The target is a putative soluble hydrogenase subunit from Staphylococcaceae, or possibly one domain of it. Its site is a largely hydrophobic helical surface bordered by loops.

Target sequence: MHNVTLSIKQVLKAALKALGLEIYGDEENEMKMVICIKIPNGVDDATFREGLLKHYGIEIAGSFGDLQGKIWRIGIMGYAVEKQNILTFLSVFSLYLAQQGVT

Starting design, a 79-residue minibinder: SDDDDDEELEARIRRMIKINLAVVRAIKANDPTEERDYLEKRLEALSNRKFSPEEKKEILSIVLSIGPSLNRLLERVLQ

Predicted structure:
Amino acid sequence: MHNVTLSIKQVLKAALKALGLEIYGDEENEMKMVICIKIPNGVDDATFREGLLKHYGIEIAGSFGDLQGKIWRIGIMGYAVEKQNILTFLSVFSLYLAQQGVT
Amino acid sequence: SDDDDDEELEARIRRMIKINLAVVRAIKANDPTEERDYLEKRLEALSNRKFSPEEKKEILSIVLSIGPSLNRLLERVLQ
Repeated sequence: MHNVTLSIKQVLKAALKALGLEIYGDEENEMKMVICIKIPNGVDDATFREGLLKHYGIEIAGSFGDLQGKIWRIGIMGYAVEKQNILTFLSVFSLYLAQQGVT
Repeated sequence: SDDDDDEELEARIRRMIKINLAVVRAIKANDPTEERDYLEKRLEALSNRKFSPEEKKEILSIVLSIGPSLNRLLERVLQ
């Protein structure tokens, strides 16, 4: 078997970029279990995160300090994402962004 | 209005195609099978297609039907 380990992170990054979202941070120094993206213009950080959790059961994190209101942190947890929820997460996330006016 | 609903449906379909195409391409090196190639070619054809209003529900159904196949590929290649 010729296996090259592909991470959930690599797949998620590819899809997020295809949706027009910008990955934040240096790949060489990034945290292993987190993907950071810039919050799209026109989206209220707290309202979006609360609505995503309330309406779809999906939790993403905000940031602190100079990055508050600017960066979302998407945790890559074995249970939530590795349970074959990648496409579901991406579909729901992109739909909810579109409902908030992200083009 | 009906025009706004139609534009929203097309935008939803195109977002789904973009997601699926990005995913199937991201796993190419780890799953160089004919099944993966077939899904990629099918998604590319849909991505390049103009959508008439009459076709959009059918196209949505097609894209939704690709999801389970793509999930099987993901399960094979992800750790």

All structures and binding outcomes here are predicted by computation, not measured in a laboratory. Each candidate makes changes to the binder and is compared with the working design, the best so far.

What happens with Ala22Ser + Leu70Phe?

Prediction: The pair is predicted to destabilize the complex greatly. Binder Ala22, in helix 1, rests against target Ala15, and Leu70, in helix 3, against target Leu87. Added polarity or bulk may disturb these nonpolar contacts, but the candidate cannot be placed reliably.

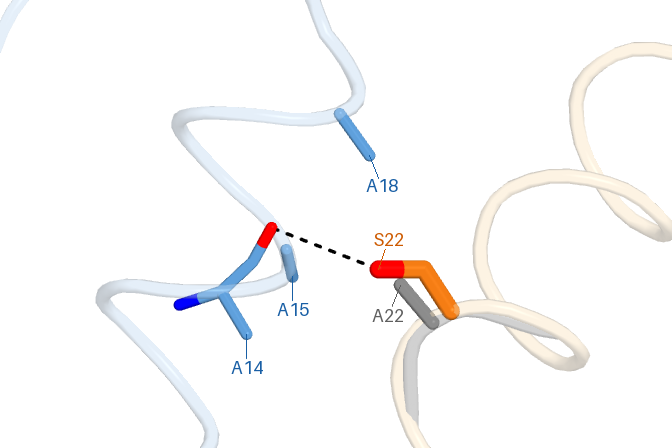
Ala22Ser near target Ala14, Ala15 and Ala18, with the old side chain gray, the new one orange and the target blue. In every panel, a dashed line is a polar contact in that particular model; the text goes by what most predictions agree on, which may be fewer bonds.

How does Asn20Phe + Ile27Ala fare?

Prediction: It ranks about level. In helix 1, phenylalanine meets target Leu87, which asparagine only grazed, while alanine gives up most of isoleucine's contact with target Leu6. Gain and loss may cancel.

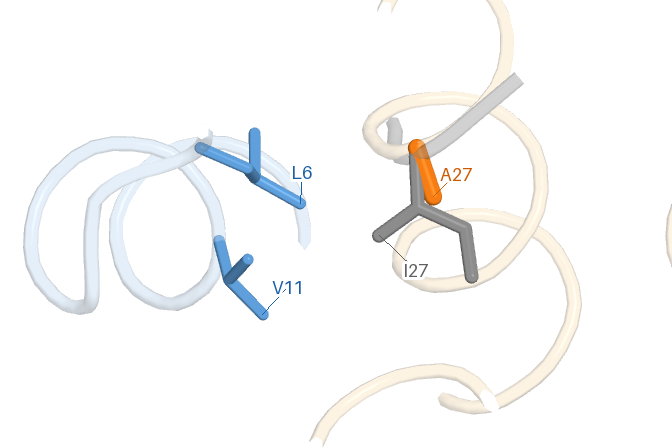
Ile27Ala beside target Leu6 and Val11.

What about Ala26Ile + Gly67Ile?

Prediction: This ranks lower. Ile26 in helix 1 presses against target Leu6, Gln10, Val11 and Ala14, where alanine made only light contact. Position 67 in helix 3 still just brushes target Leu87. The added contacts do not explain the decline.

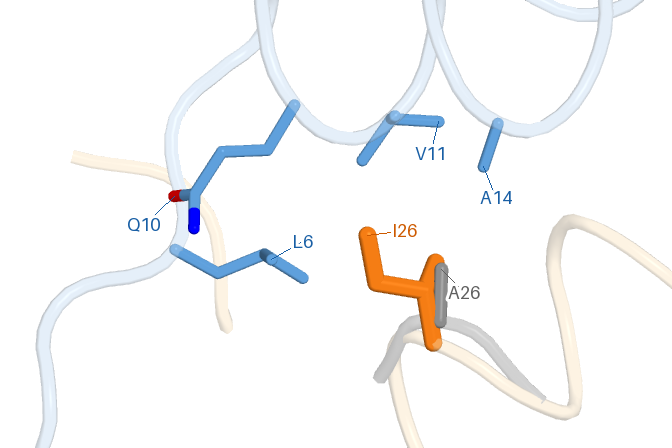
Ala26Ile with target Leu6, Gln10, Val11 and Ala14.

What does Asn20Ser + Val77Leu do?

Prediction: It ranks far lower, and its placement is uncertain. Serine shortens a residue that hardly reached target Leu87, and leucine lengthens the helix 3 valine lying against target Leu6. Either could be responsible.

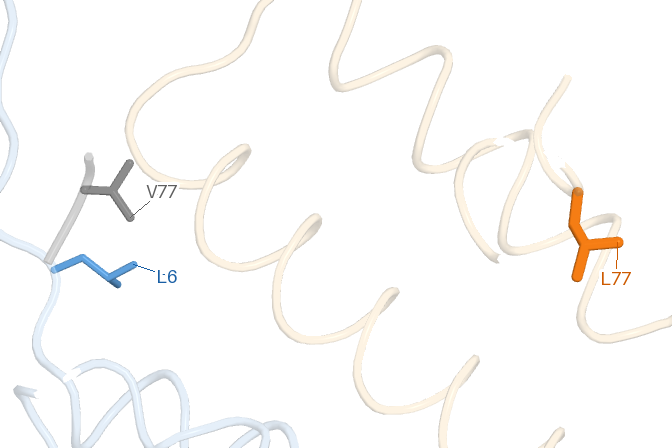
Val77Leu beside target Leu6, laid onto the earlier design's pose.

Where does Ala29Glu + Asn71Gln rank?

Prediction: Higher, so both changes enter the working design. Asn71 in helix 3 only skimmed target Gln84 and Leu87, whereas the longer glutamine hydrogen-bonds to the backbone of target Lys83. That bond is a plausible cause, though Glu29, without any steady target contact, could help indirectly.

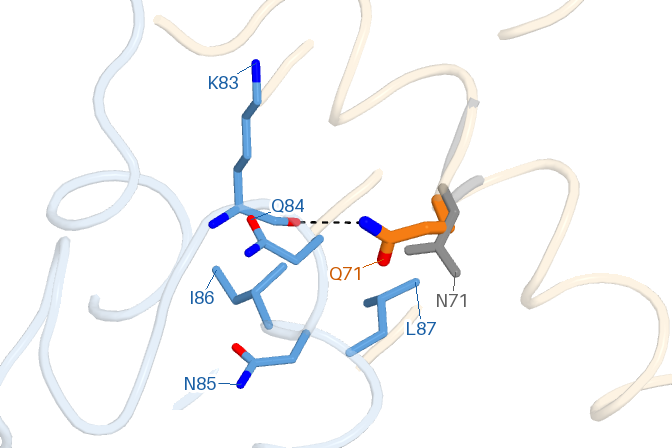
Asn71Gln beside target Lys83 through Leu87.

What comes of Asn20Ser + Ala26His?

Prediction: A large destabilization is expected. Ser20 loses touch with target Leu87, while His26 lies against target Gln10, Val11 and Ala14. Binder Val77 gains a backbone hydrogen bond, but Val23 and Leu74 lose hydrophobic contacts and Asn30 loses its bond to target Val4. The ring may push the binder out of position.

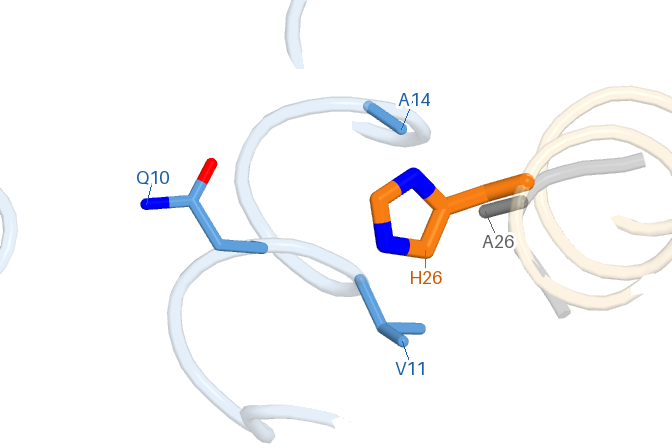
Ala26His against target Gln10, Val11 and Ala14.

And Ala26Gly + Glu75Asp?

Prediction: The candidate ranks much lower, with no dependable binding arrangement. Ala26 lightly touched target Leu6 and Ala14, and Glu75 in helix 3 grazed target Lys83 and Gln84. Both replacements are shorter and less favorable to helices, which may matter more than those faint contacts.

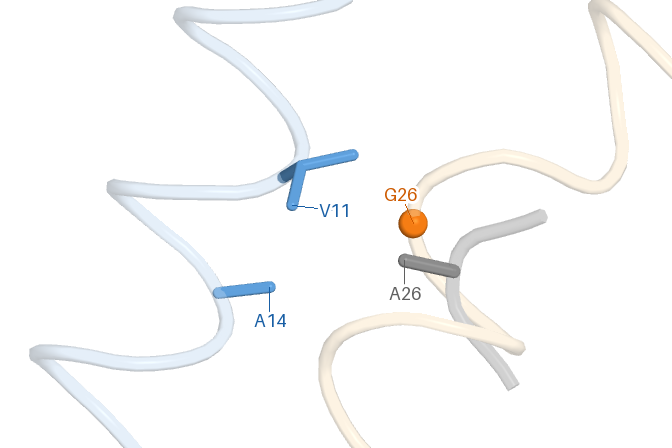
Ala26Gly near target Val11 and Ala14.

What is the effect of Asn20Tyr + Leu78Ile?

Prediction: The pair is predicted to stabilize the complex and joins the working design. Tyrosine lays a ring against target Leu87, which asparagine scarcely reached. In the binder's closing loop, Ile78 keeps target Leu6, Ile8 and Lys83 but trades Ser7 for Val11. Binder Glu75 also gains a backbone hydrogen bond to target Lys83. Fuller hydrophobic coverage may explain the gain.

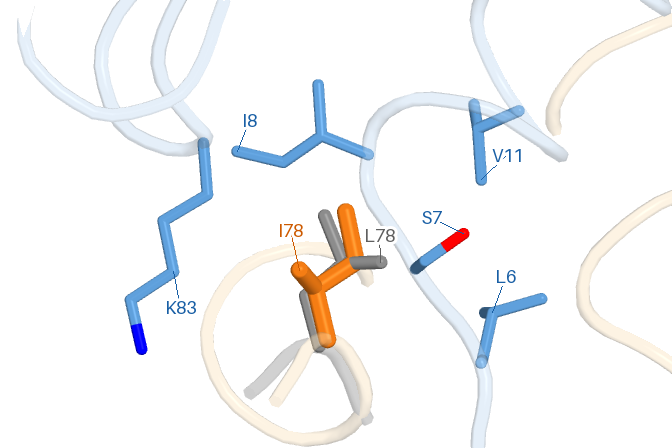
Leu78Ile among target Leu6, Ser7, Ile8, Val11 and Lys83.

How about Leu39Ile + Glu75Asn?

Prediction: The ranking is essentially unchanged. Position 39 in helix 2 stays clear of the target. Asn75 loses contact with target Gln84 but keeps the bond to target Lys83, which uses the binder's backbone and so need not depend on glutamate.

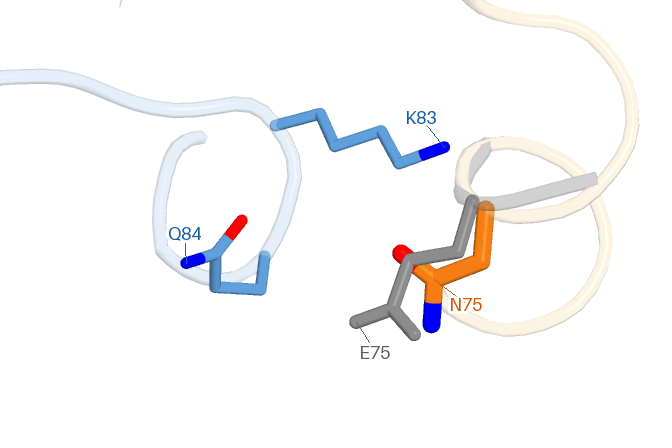
Glu75Asn beside target Lys83 and Gln84.

What follows from Ile27Ser + Asn30Asp?

Prediction: Destabilization is expected. Both helix 1 positions lose contact with target Leu6. Asp30 hydrogen-bonds to target Ser7 instead of the Val4 backbone, perhaps because a carboxylate cannot donate a hydrogen bond as an amide can. Binder Gln71 and Glu75 also lose their bonds to target Lys83.

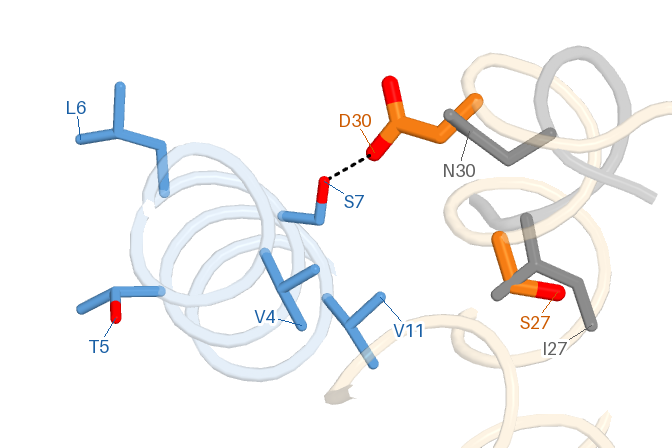
Asn30Asp and Ile27Ser near target Val4 through Ser7, and Val11.

How does Glu34Pro + Gln79Asn compare?

Prediction: It holds roughly even. Position 34 in helix 2 has no steady target contact. The terminal Asn79, like glutamine, touches target Thr5 and bonds backbone to backbone with target Leu6. That may suffice, although binder Val23 and Asn30 lose contacts.

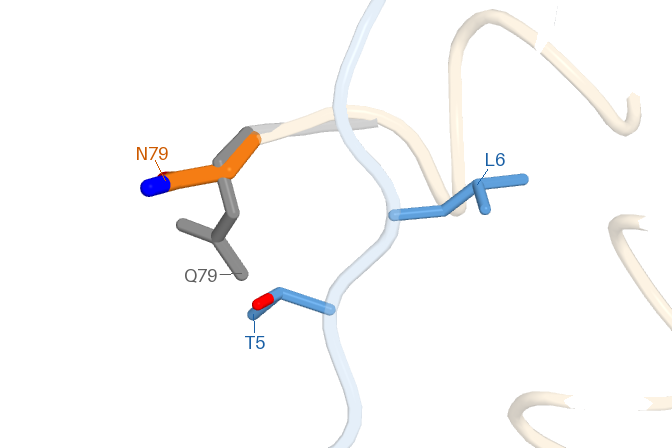
Gln79Asn beside target Thr5 and Leu6.

What happens with Arg15Phe + Leu74Tyr?

Prediction: This ranks far lower. Position 15 in helix 1 remains marginal, near target Ser94, Leu95 and Ala98. Tyr74 in helix 3 keeps target Val11 but exchanges Leu87 for Ile86, and binder Gln71 loses its bond to target Gln84. These shifts do not reveal which change is costly.

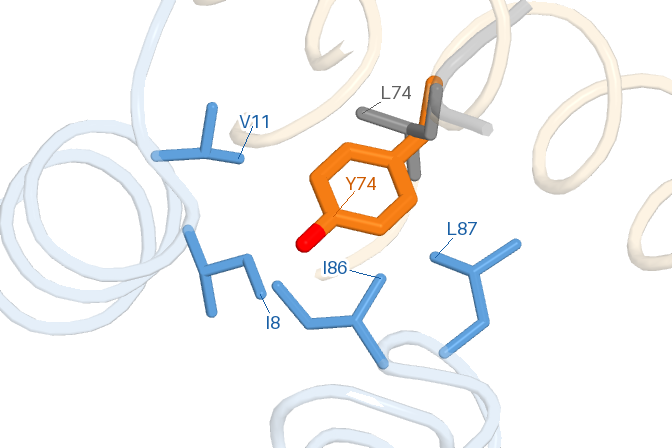
Leu74Tyr among target Ile8, Val11, Ile86 and Leu87.

Where does Asn30Ala + Ile78Leu land?

Prediction: It ranks below the working design. Ala30 still touches target Leu6 but has no amide to bond with the target Val4 backbone. Leu78 regains target Ser7 while losing Val11 and Lys83, and binder Ile27 parts from target Leu6. Both changes may loosen this end of the interface.

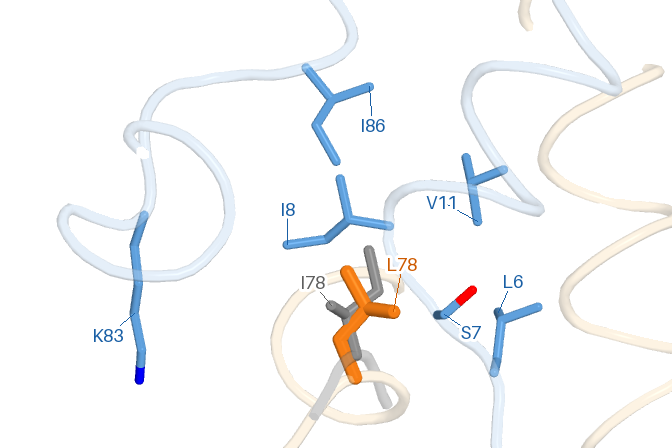
Ile78Leu with target Leu6, Ser7, Ile8, Val11, Lys83 and Ile86.

What about Ile19Glu + Tyr20Trp?

Prediction: The complex is predicted to be strongly destabilized, and the binder's position is unresolved. Ile19 in helix 1 sits against target Leu19 and Leu90, where burying a charge would probably be costly. Tryptophan might also overfill tyrosine's place beside target Leu87.

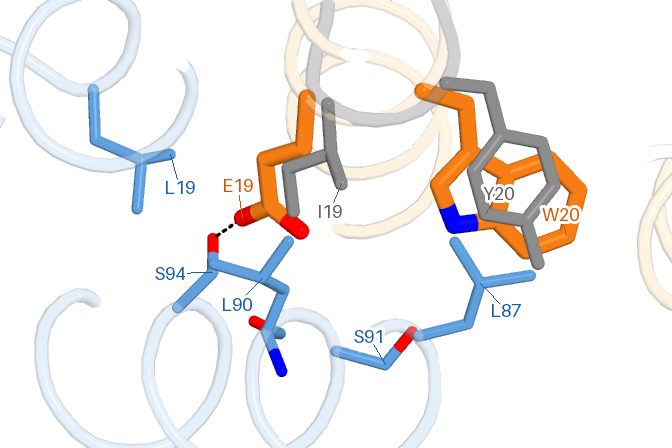
Ile19Glu and Tyr20Trp near target Leu19, Leu87, Leu90, Ser91 and Ser94.

What does Gln71His + Leu74Tyr bring?

Prediction: There is little change in rank. His71 hydrogen-bonds to target Asn85, replacing glutamine's bonds to the backbone of target Lys83 and Gln84. Tyr74 again swaps target Leu87 for Ile86. Tyrosine can thus be tolerated here, so the earlier drop may reflect Arg15Phe or that particular pairing.

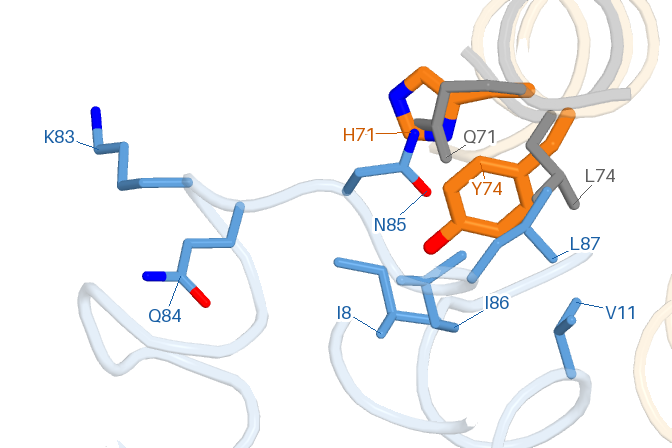
Gln71His and Leu74Tyr with target Ile8, Val11 and Lys83 through Leu87.

How does Tyr20Ala + Val77Leu fare?

Prediction: It ranks much lower and cannot be positioned with confidence. Alanine removes the ring covering target Leu87, while leucine may crowd target Leu6. Both candidates carrying Leu77 fall sharply, but both also shrink position 20, so the cause stays open.

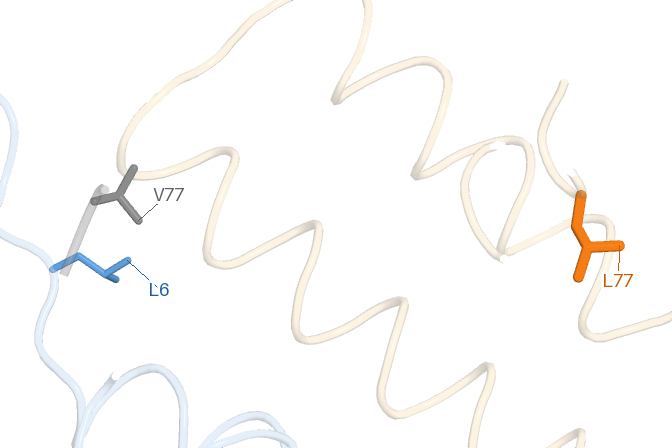
Val77Leu next to target Leu6, superimposed on the earlier design's pose.

And Tyr20His + Glu75Gln?

Prediction: Marked destabilization is expected. The smaller, more polar His20 only grazes target Leu87, and Gln75 gives up glutamate's contacts with target Lys83 and Gln84. Binder Gln71 also loses its bond to target Lys83, and Ile78 leaves target Val11. Since Asn75 was tolerated, lost charge alone seems an unlikely explanation.

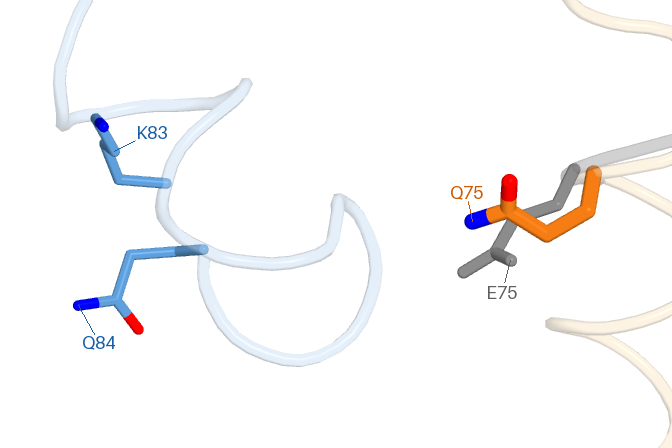
Glu75Gln near target Lys83 and Gln84.

What comes of Leu70Met + Glu75Asp?

Prediction: The pair ranks lower. Flexible Met70 makes only light contact with target Leu87, and binder Val23 loses that residue too. Asp75 merely brushes target Lys83, without the backbone bond, and binder Gln71 loses its bond to target Gln84. Poorer packing and lost bonds may both contribute.

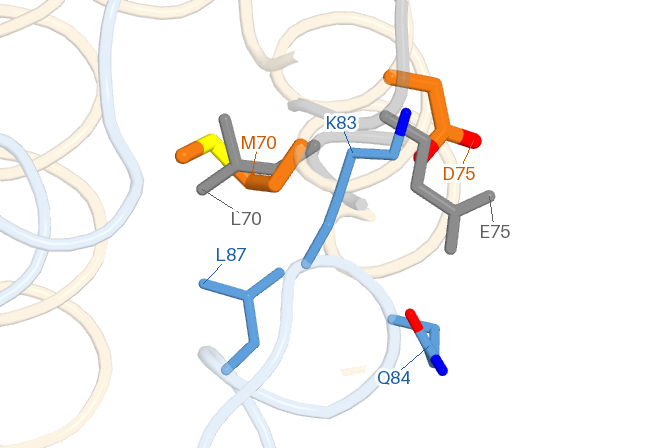
Glu75Asp and Leu70Met beside target Lys83, Gln84 and Leu87.

The best design overall carries Asn20Tyr + Ala29Glu + Asn71Gln + Leu78Ile. It ranks far higher than the start, and its interface is predicted with confidence.

Final sequence: SDDDDDEELEARIRRMIKIYLAVVRAIKENDPTEERDYLEKRLEALSNRKFSPEEKKEILSIVLSIGPSLQRLLERVIQ

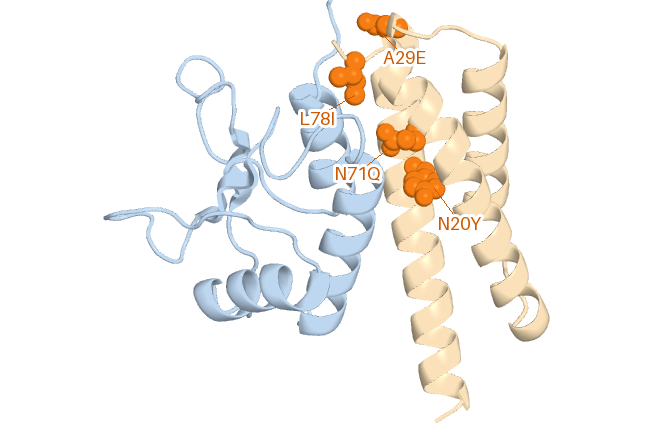
The whole final complex, with the target pale blue, the binder pale orange and side chains that differ from the start as orange spheres.

The predictions favor hydrophobic coverage from helices 1 and 3 and the closing loop. Binder Ile19 covers target Leu19 and Leu90. An aromatic residue at binder position 20, tyrosine in the best design, joins Val23, Leu70 and Leu74 around target Leu87. Binder Ile27, Val77 and Ile78 surround target Leu6, with Ile78 also reaching target Ile8 and Val11.

At the edges, they favor hydrogen bonds to the target's loops: amides at binder positions 30 and 71 for the backbones of target Val4, Lys83 and Gln84, and main-chain bonds from binder positions 75 and 79. Histidine at 71, tyrosine at 74 and asparagine at 75 or 79 can be tolerated.

Because changes come in pairs, the warnings are tentative. The predictions argue against charge at binder position 19, small residues or histidine at 20, replacing Ala22, Ala26, Asn30 or Leu70, aspartate at 75 and leucine at 77.